# Designing a minibinder against an LptE family protein

The target is an LptE family protein from Bacteroidota; the sequence shown may be one domain of it.

Target sequence: MMTSCQVNYSFTGADTPPDARTVTIDPFENRATLAPPNSAQVFTERLRDLISAQTPLNIAQQDGDLEYAGTITGYDVQPVAIQANETAAMNRLTITVGVVYINNKEPKKNSQFSVSRFADYDSSQDLVSVEDALLQTISDQLAQDIFDRTLGNW

Starting binder design: SDEEKFEKIGDVELFKEFKTYEEFLEAFKKLVEKYGDIIYDIFGDEDDEDLDEEERFLKVASKFQKEAFKYLFKLRQQ

The two are predicted to dock like this:
């Protein structure tokens, strides 16, 4: 007996409109005063890599069917409480990015939003010594949030 | 430059934040009533004159949305 199973209609890239073939990802700008000089470039590359890996879209230098642009708006470090024995404290680096998403095939899906992610590091470490790894980790998380919110598997 | 694009368009600061595309579009329609000639001169494309009026409006709206967003974040450094 073969019941018609739920055929999985999920596709890589998910909510890609049938007419969208290209995407433009503008270099993001940095407006967070404490962010390292390369922060926007690192983030932009992580977003571009994620979209290329997860969708059939081709990267276009300009005028893509889909467009991403935005700005790093926050780059903050704050101590966080130690839950164990008070001997080691953690610091939290939080990065916030403002995004505009343009869907030139379905303008009703255009949106503007912010995403924010963090990573914790041991307070015995200087931020400078761990910053590159944290930036990449947080950038991957931010890129995933942006992907989910604009092109998410539904 | 971004400043030059928005120098003659008032009320651009109203476009900093919208919860929905419909809110954006209603605000943009009102902006076009006041500044349409300037907006279409800056954000329009001569090749778009073959599009129907609604298609051209939406294309201009999307270009404005992207550029206004970028412009307004630069101003937040003030």
């Amino acid at each position: 007996m073969m019941t018609s199973c739920q055929v999985n209609y999920s596709f890589t890239g998910a909510d890609t409109p049938p007419d969208a073939r290209t995407v433009t990802i503008d270099p993001f700008e940095n407006r967070a005063t404490l962010a390292p000089p390369n922060s926007a470039q690192v983030f932009t590359e992580r977003l571009r890599d994620l979209i290329s890996a997860q969708t059939p879209l081709n990267i276009a230098q300009q005028d893509g069917d889909l467009e991403y642009a935005g700005t790093i708006t926050g780059y903050d470090v704050q101590p966080v409480a130690i839950q164990a024995n008070e001997t080691a404290a953690m610091n939290r680096l939080t990065i916030t990015v403002g995004v505009v998403y343009i869907n030139n095939k379905e303008p009703k899906k255009n949106s503007q939003f912010s995403v924010s992610r963090f990573a914790d590091y041991d307070s015995s470490q200087d931020l400078v010594s761990v910053e590159d790894a944290l930036l990449q980790t947080i950038s991957d998380q931010l890129a995933q949030d942006i992907f989910d919110r604009t092109l998410g598997n539904w | 430059s971004d400043e030059e694009k928005f120098e003659k368009i008032g009320d651009v600061e109203l476009f900093k934040e919208f919860k929905t595309y419909e809110e954006f579009l209603e605000a943009f329609k009102k902006l076009v009533e006041k500044y349409g000639d300037i907006i279409y001169d800056i954000f329009g494309d001569e090749d778009d004159e073959d599009l129907d009026e609604e298609e051209r409006f939406l294309k201009v709206a999307s270009k404005f949305q992207k550029e206004a967003f970028k412009y307004l974040f630069k101003l937040r450094q003030q």

Every structure here is a computer prediction, and every verdict on binding comes from scoring those predicted complexes, not from an experiment.

## F18A/K70H

The first step makes two swaps in the starting design: Phe18, in a loop, becomes alanine, and Lys70, on helix 4, becomes histidine. The pair scores far below the starting design, which remains the best design so far.

Before the change, Lys70 forms a salt bridge with the target's Asp26, while Phe18 only grazes the target's Gln112. Afterwards the prediction no longer settles on a reliable placement, so there are no new contacts to read. Histidine is shorter than lysine and mostly uncharged at neutral pH, so it is probably a weaker partner for Asp26. The two swaps came together, though, and the loss can't be assigned to either.

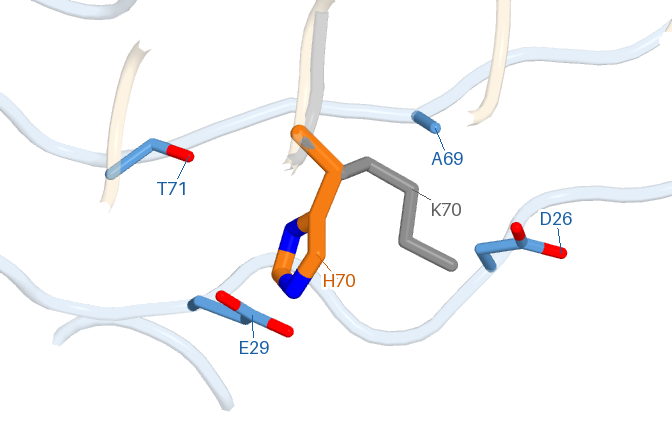
Close-up of K70H, with the variant laid onto the earlier design's pose: old side chain gray, new one orange, and target residues Asp26, Glu29, Ala69 and Thr71 blue. In every panel, a dashed line is a polar contact in that particular model; only those that persist from model to model count as bonds in the text.

## A27L/Q65Y

Next, Ala27 on helix 3 becomes leucine and Gln65 on helix 4 becomes tyrosine. This design scores above the starting one and becomes the best design so far.

Position 27 has no steady contact with the target before or after. Position 65 changes a great deal. Gln65 packs against the target's Ile102 and hydrogen-bonds to Asn110. Tyr65 packs against Val100, Ile102, Asn110 and Ser111, and its side chain hydrogen-bonds to the backbone of Gln112. The binder's Tyr21 also gains a hydrogen bond to Asn110, while Phe73 and Gln77 each give up a contact. A likely reason for the gain is that tyrosine offers a broad aromatic face to a partly nonpolar strand and still has a hydroxyl for hydrogen bonding. A27L may contribute too, since the swaps were not separated.

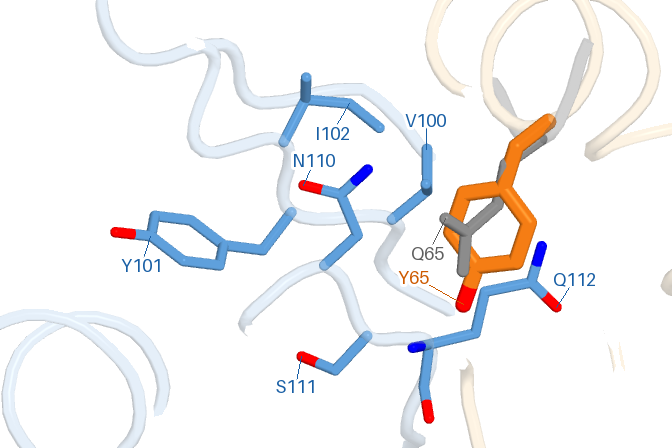
Close-up of Q65Y with target residues Val100, Tyr101, Ile102, Asn110, Ser111 and Gln112.

## V12L/R76N

Val12 on helix 2 becomes leucine, and Arg76, near the end of helix 4, becomes asparagine. The result scores above the best design so far and replaces it.

The contacts say little about why. Val12 doesn't touch the target, and neither does Leu12. Arg76 makes only marginal contact with the target's Gln112, and Asn76 makes none that lasts. Elsewhere, the binder's Phe73 even loses its packing against the target's Thr73. The improvement is real in the scores but unexplained at the interface, and it belongs to the pair.

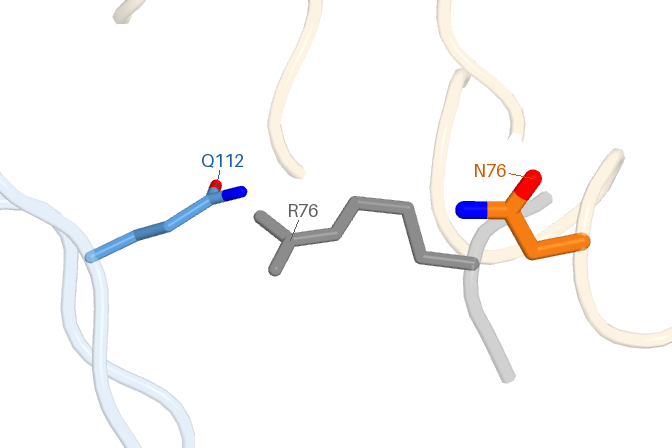
Close-up of R76N with target residue Gln112.

## K63E/K74I

Both swaps here are on helix 4: Lys63 becomes glutamate and Lys74 becomes isoleucine. The design scores far below the best design so far, and neither swap is kept.

Residue 63 has no steady contact with the target in either form. Lys74 lies close to the target's Arg31, a pairing of like charges that looks unfavorable, yet replacing it brings no benefit. Ile74 only grazes the target's Thr73. Meanwhile Tyr21 loses its hydrogen bond to Asn110, and Phe69 loses its packing on Gly98 and Val99. Those losses fit the lower score, but they don't show which swap is responsible.

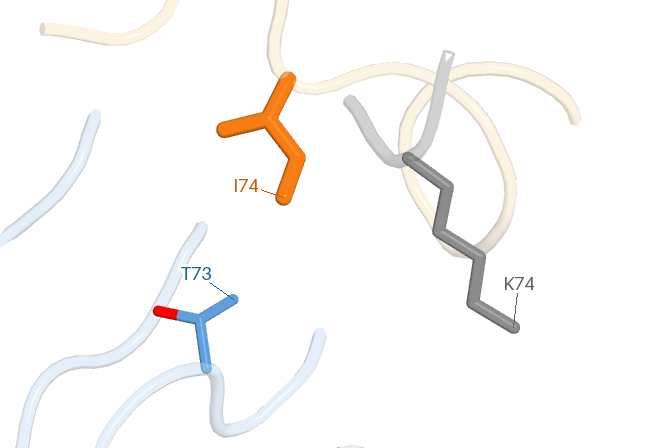
Close-up of K74I with target residue Thr73, the old binder laid onto the new pose.

## D11E

A single swap turns Asp11, in a loop, into glutamate. It scores above the best design so far and is carried forward.

Residue 11 doesn't touch the target before or after, and the charge is unchanged; the side chain is just slightly longer. The differences appear elsewhere. Lys70 now forms its salt bridge with Asp26 and packs against Ala69, and Phe73 packs against Val99. In exchange, Phe18 loses contact with Gln112, and Phe69 loses contact with Gly98 and Val99. Any effect of residue 11 must be indirect, and the contacts don't reveal how it works.

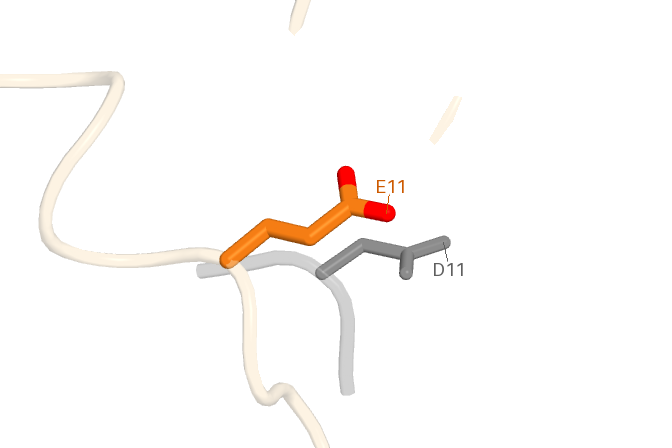
Close-up of D11E, the old binder laid onto the new pose; no target residue is close enough to be drawn.

## F69D

Phe69, on helix 4, becomes aspartate. This scores far below the best design so far, so phenylalanine stays.

Phe69 packs against the target's Val100 and Gln112. Asp69 merely brushes Arg31 and Thr71, and the whole binder shifts in its predicted pose. Tyr65 and Lys66 pick up some new contacts, but Lys70 loses both its salt bridge with Asp26 and its packing on Ala69, and Phe73 lets go of Gly98. The probable cause is simple: a small, charged side chain can't replace a large nonpolar one beside Val100.

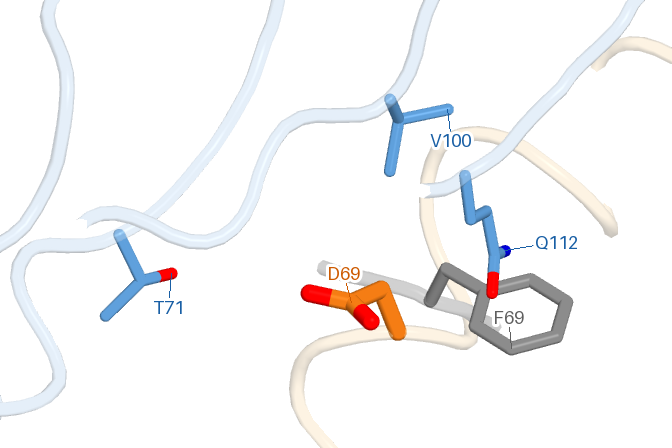
Close-up of F69D with target residues Thr71, Val100 and Gln112.

## Y65Q/K70R

Two helix 4 swaps come together: Tyr65 goes back to glutamine, and Lys70 becomes arginine. The pair scores far below the best design so far and is dropped.

Tyr65 packs along Val100, Ile102, Asn110, Ser111 and Gln112. Gln65 packs only on Val100, though it hydrogen-bonds to Asn110 and to the backbone of Ser111. Arg70 looks good on paper, with salt bridges to both Asp26 and Glu29. Even so, Phe73 loses Gly98 and Val99, and Lys74 loses its packing on Glu29. The extra polar contacts apparently don't make up for the lost aromatic packing, although this step alone can't say which swap does the damage.

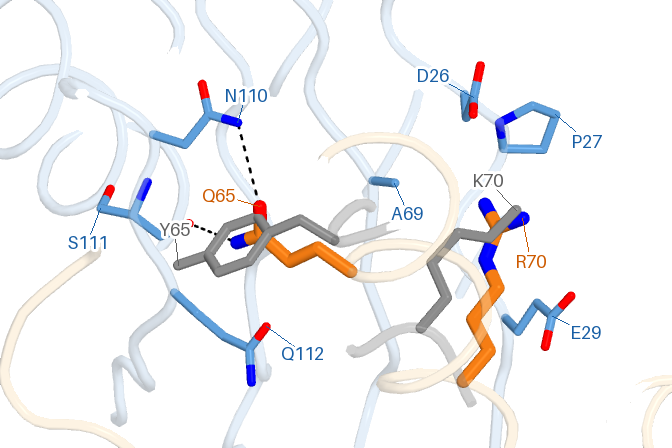
Close-up of Y65Q/K70R with target residues including Asp26, Glu29, Ala69, Asn110, Ser111 and Gln112.

## F69R/F73R

Phe69 and Phe73, both on helix 4, become arginine. The double swap scores far below the best design so far, which stands.

In that design, Phe69 packs against Val100 and Gln112, and Phe73 against Gly98 and Val99. With both aromatics gone, the prediction finds no placement it can trust. Two positive charges are presumably a poor match for this largely nonpolar stretch of strand, but the step doesn't tell the two positions apart.

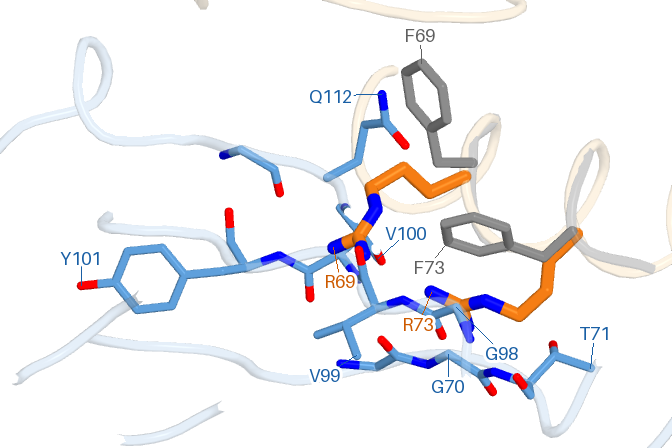
Close-up of F69R/F73R, the variant laid onto the earlier design's pose, with target residues including Gly98, Val99, Val100 and Gln112.

## K66A

Lys66, on helix 4, becomes alanine. It scores below the best design so far, a plain loss rather than a large one, and lysine is retained.

Lys66 forms salt bridges with the target's Asp26 and Glu67 and packs against Ile102. Ala66 keeps only the Ile102 contact. Some neighbors adjust: Phe73 gains Val100 and Gln112, Lys74 packs against Arg31, and Phe69 loses Val100. The simplest reading is that removing the positive charge leaves two acidic target residues without this partner.

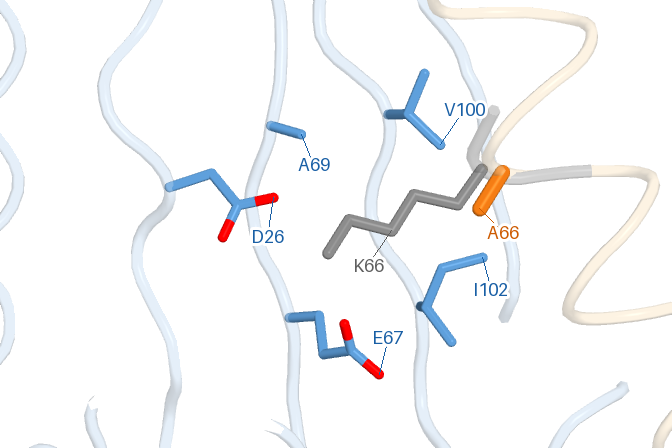
Close-up of K66A with target residues Asp26, Glu67, Ala69, Val100 and Ile102.

## Y65F/F69R

Tyr65 becomes phenylalanine and Phe69 becomes arginine. Together they score far below the best design so far, and both are discarded.

Phe65 still packs against Val100 and Ile102, but it loses Asn110, Ser111 and Gln112, along with the hydrogen bond to the backbone of Gln112. Arg69 keeps its contact with Val100 and loses Gln112. The pose shifts, and Tyr21, Lys70 and Phe73 lose contacts with Pro107, Ala69 and Gly98 respectively. Putting a charge at position 69, beside Val100, is a plausible problem, but the missing hydroxyl at 65 could matter as well.

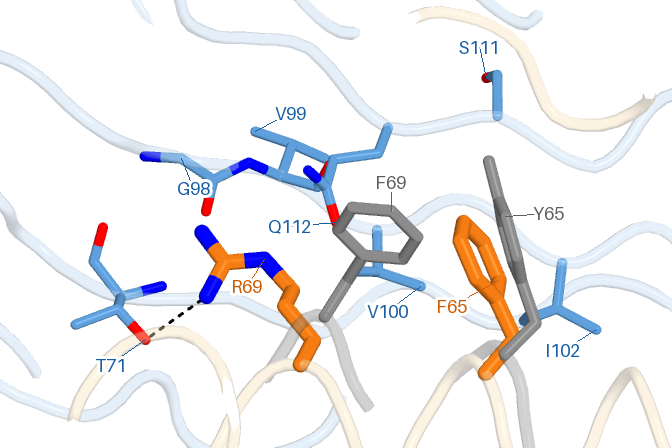
Close-up of Y65F/F69R with target residues including Val99, Val100, Ile102, Ser111 and Gln112.

## E22L/K70R

Glu22 on helix 3 becomes leucine, while Lys70 again becomes arginine. This version scores level with the best design so far, so nothing is carried forward.

Residue 22 has no steady target contact in either form. Arg70 keeps the salt bridge with Asp26 and gives up the packing on Ala69. Both side chains are positively charged, which probably explains why the exchange is tolerated. It also makes K70R a less likely culprit in the earlier pairing with Y65Q, though an offsetting effect from E22L can't be excluded.

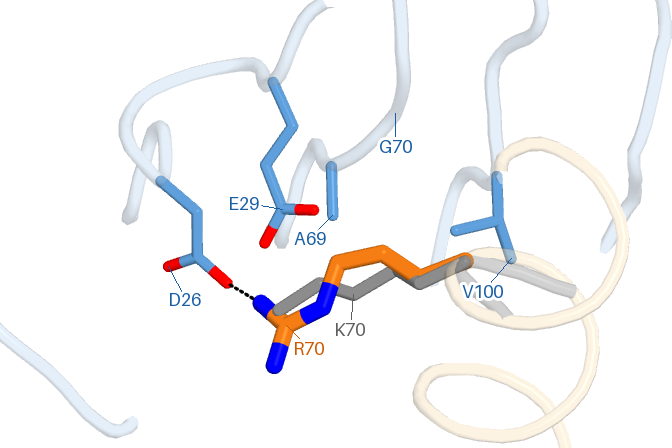
Close-up of K70R with target residues Asp26, Glu29, Ala69, Gly70 and Val100.

## F73R

Here Phe73 becomes arginine with no other change. It scores far below the best design so far, and phenylalanine remains.

Phe73 packs against Gly98 and Val99; with Arg73, no dependable pose emerges. This isolates one half of the earlier double swap and shows that F73R is enough on its own to cause a large predicted loss. Arginine is long and charged, so it likely fits poorly where a nonpolar ring had been packing. F69R remains untested by itself.

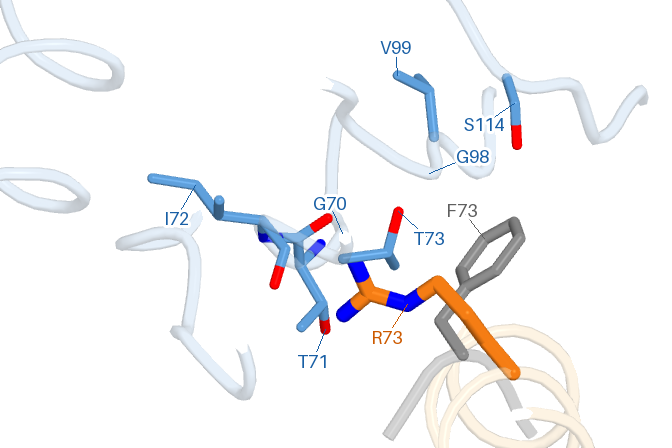
Close-up of F73R, the variant laid onto the earlier design's pose, with target residues including Gly70, Thr71, Thr73, Gly98 and Val99.

## F18E/F73Y

Phe18 becomes glutamate, and Phe73 becomes tyrosine. The pair scores far below the best design so far, and neither swap survives.

Phe18 has only a marginal contact with Gln112, and Glu18 has none that lasts. Tyr73 leaves Gly98 and Val99 and packs against the target's Thr73 instead. Phe69 gains Val99, but Lys70 loses Ala69 and Lys74 loses its packing on Glu29. Tyrosine's added hydroxyl may suit the Gly98 and Val99 patch less well than a plain ring, but F18E could equally account for some or all of the drop.

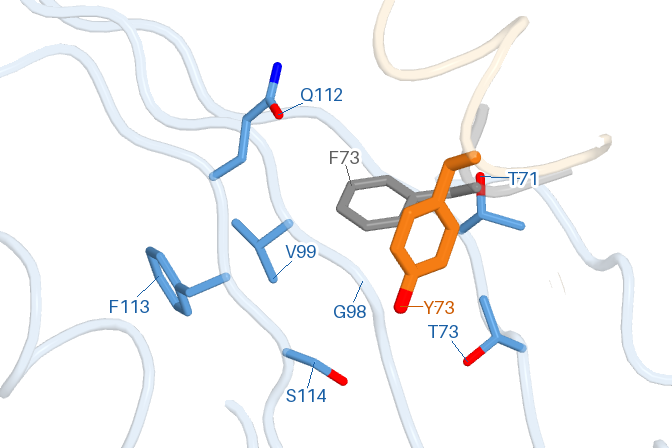
Close-up of F73Y with target residues including Thr71, Thr73, Gly98, Val99 and Gln112.

## K66M

Lys66 is swapped again, this time for methionine. It scores far below the best design so far, and lysine keeps its place.

Met66 makes plenty of contact, packing against Glu67, Ala69, Val100 and Ile102. What it can't do is form the salt bridges with Asp26 and Glu67, and Lys70 loses its own salt bridge with Asp26 too. As with K66A, losing the positive charge is the likely issue. Why methionine fares worse than the smaller alanine isn't clear from the contacts, but more nonpolar packing plainly doesn't rescue this position.

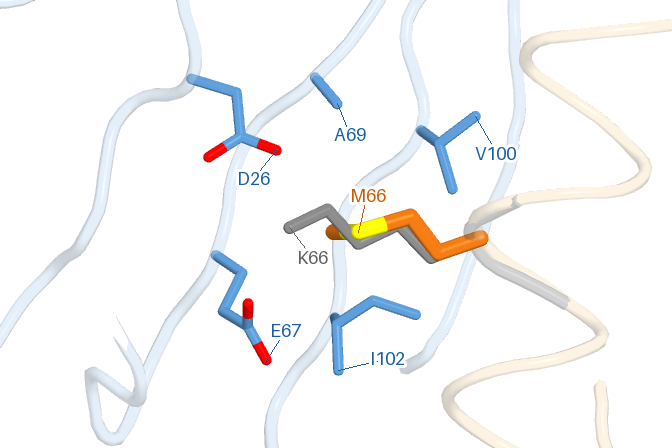
Close-up of K66M with target residues Asp26, Glu67, Ala69, Val100 and Ile102.

## Y65A/N76K

Tyr65 becomes alanine, and Asn76 becomes lysine. The design scores below the best design so far, by a plain margin, and is set aside.

Ala65 just grazes Val100 and Ile102, so nearly all of tyrosine's packing disappears, along with the hydrogen bond to the backbone of Gln112. Residue 76 goes from a slight touch on Arg31 to no steady contact. Phe73 gains Val100 and Gln112, which may soften the loss. Alanine's small size is the likeliest explanation, with the caveat that N76K came along with it.

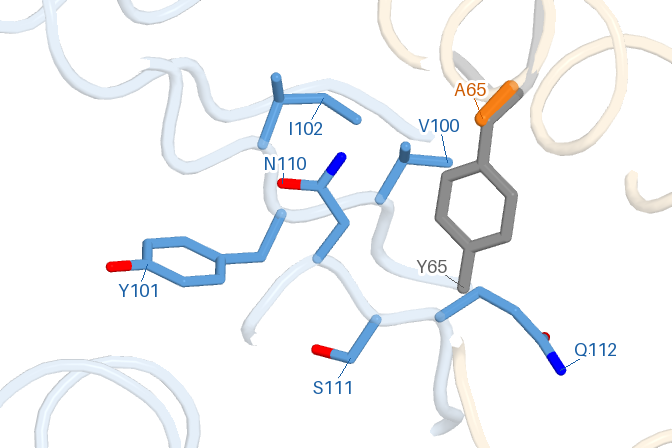
Close-up of Y65A with target residues Val100, Tyr101, Ile102, Asn110, Ser111 and Gln112.

## Y21L

Tyr21, on helix 3, becomes leucine. This single swap scores far below the best design so far, and tyrosine stays.

Tyr21 packs against Pro107, Lys108 and Asn110 and hydrogen-bonds to Asn110. Leu21 still packs on Pro107 and Lys108 but loses Asn110 entirely. Phe73 gains contacts with Val100 and Gln112, without rescuing the score. Leucine has neither an aromatic ring nor a hydrogen-bonding group, which probably makes it a poor substitute beside a polar asparagine.

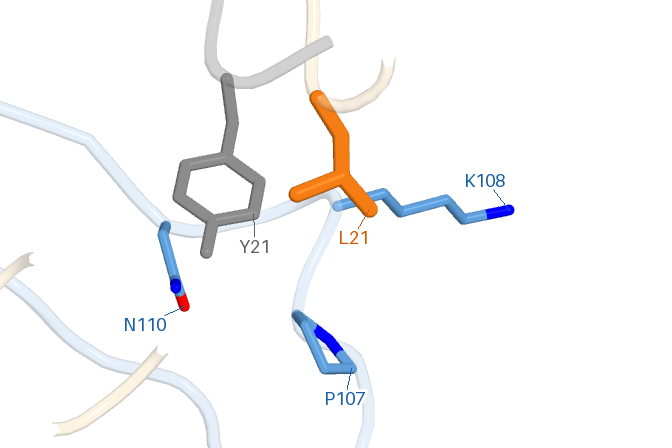
Close-up of Y21L with target residues Pro107, Lys108 and Asn110.

## Y65F/F73R

Tyr65 becomes phenylalanine once more, now with Phe73 changed to arginine. The combination scores far below the best design so far and goes no further.

Phe65 keeps all of tyrosine's packing partners and loses only the hydrogen bond to the backbone of Gln112. Arg73 finds polar partners: a salt bridge with Glu29 and hydrogen bonds to Thr71 and the backbone of Gly70. But Lys74 loses its own salt bridge with Glu29, and the packing on Gly98 and Val99 is gone. Since F73R alone already costs a great deal, it probably dominates here, and Y65F can't be judged.

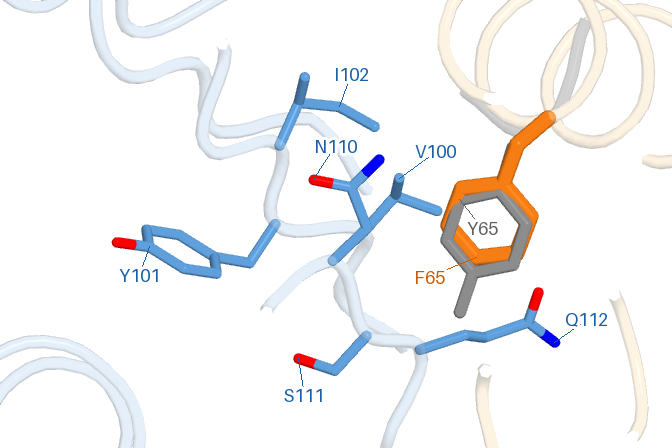
Close-up of Y65F with target residues Val100, Tyr101, Ile102, Asn110, Ser111 and Gln112.

## F73A/L75M

Phe73 becomes alanine, and Leu75, also on helix 4, becomes methionine. The pair scores below the best design so far, a plain loss, and isn't adopted.

Ala73 only brushes Arg31 and Thr71, leaving Gly98 and Val99 behind. Leu75 starts with a slight touch on Arg31, and Met75 has no lasting contact. Phe18 gains Gln112 and Phe69 gains Val99, while Lys74 loses its packing on Glu29. Alanine is probably too small to fill the space of the ring, though L75M may share in the effect.

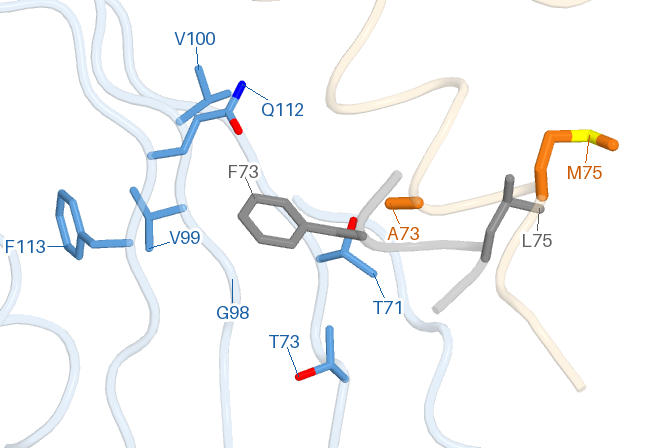
Close-up of F73A/L75M with target residues including Thr71, Thr73, Gly98, Val99 and Val100.

## Q77K

Gln77, in the loop after helix 4, becomes lysine. It scores level with the best design so far, so glutamine stays by default.

Gln77 packs against the target's Arg31, and Lys77 has no steady contact. Two positive charges would tend to repel, which may be why the contact goes. Its loss costs nothing noticeable in the prediction, so this edge contact seems to matter little.

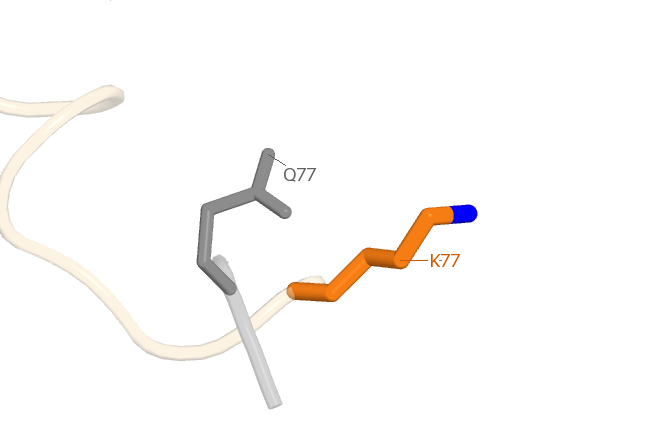
Close-up of Q77K, the old binder laid onto the new pose; no target residue is close enough to be drawn.

## The final design

The overall best is the design that took shape with D11E. It carries V12L, A27L, Q65Y and R76N as well, and scores far above the starting design, with a confidently predicted interface.

Final binder design: SDEEKFEKIGELELFKEFKTYEEFLELFKKLVEKYGDIIYDIFGDEDDEDLDEEERFLKVASKFYKEAFKYLFKLNQQ

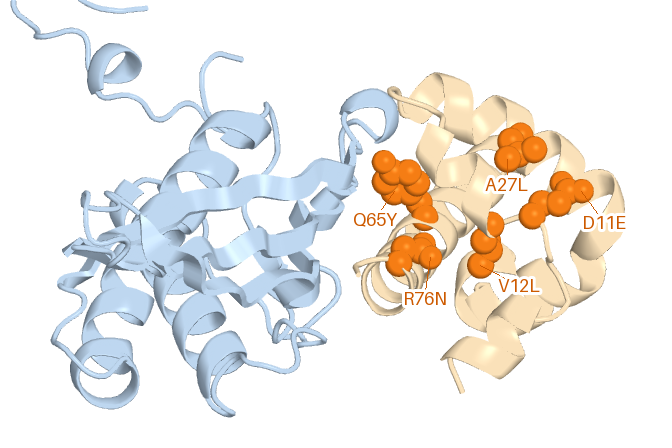
The whole final complex, with the target pale blue, the binder pale orange, and the side chains that differ from the start shown as orange spheres.

## What this target wants from a binder

The predictions favor an interface carried mainly by helix 4, with support from Tyr21 on helix 3. Along the target's Gly98 to Ile102 strand, they favor large aromatic side chains. Phe73 is the clearest case for avoiding charge, because arginine there fails on its own; alanine and tyrosine also lose, but only in company. At 69, aspartate alone is a large setback, and arginine was tried only in pairs. At 65, tyrosine is the best choice seen, reaching Val100, Ile102 and the backbone of Gln112. Glutamine, alanine and phenylalanine all appear in losing designs, but always with a partner swap, so the value of the hydroxyl is still unproven.

Near Pro107 and Asn110, the predictions favor a tyrosine at 21 that can both pack and hydrogen-bond; leucine is not enough. Ser62 also hydrogen-bonds to Asn110, but it was never varied.

Facing Asp26 and Glu67, position 66 wants a positive charge. Neither alanine nor methionine replaces lysine, however well methionine packs. Position 70 also appears to want a positive charge: arginine looks acceptable, while histidine appears only in a failed pair. Lys74, which ends up in a salt bridge with Glu29, is best left alone, although its one replacement was also paired.

Position 77 looks free to vary. Finally, D11E shows that a residue with no target contact can still shift the predicted result, so positions away from the interface deserve testing, even when the contacts can't explain what they do.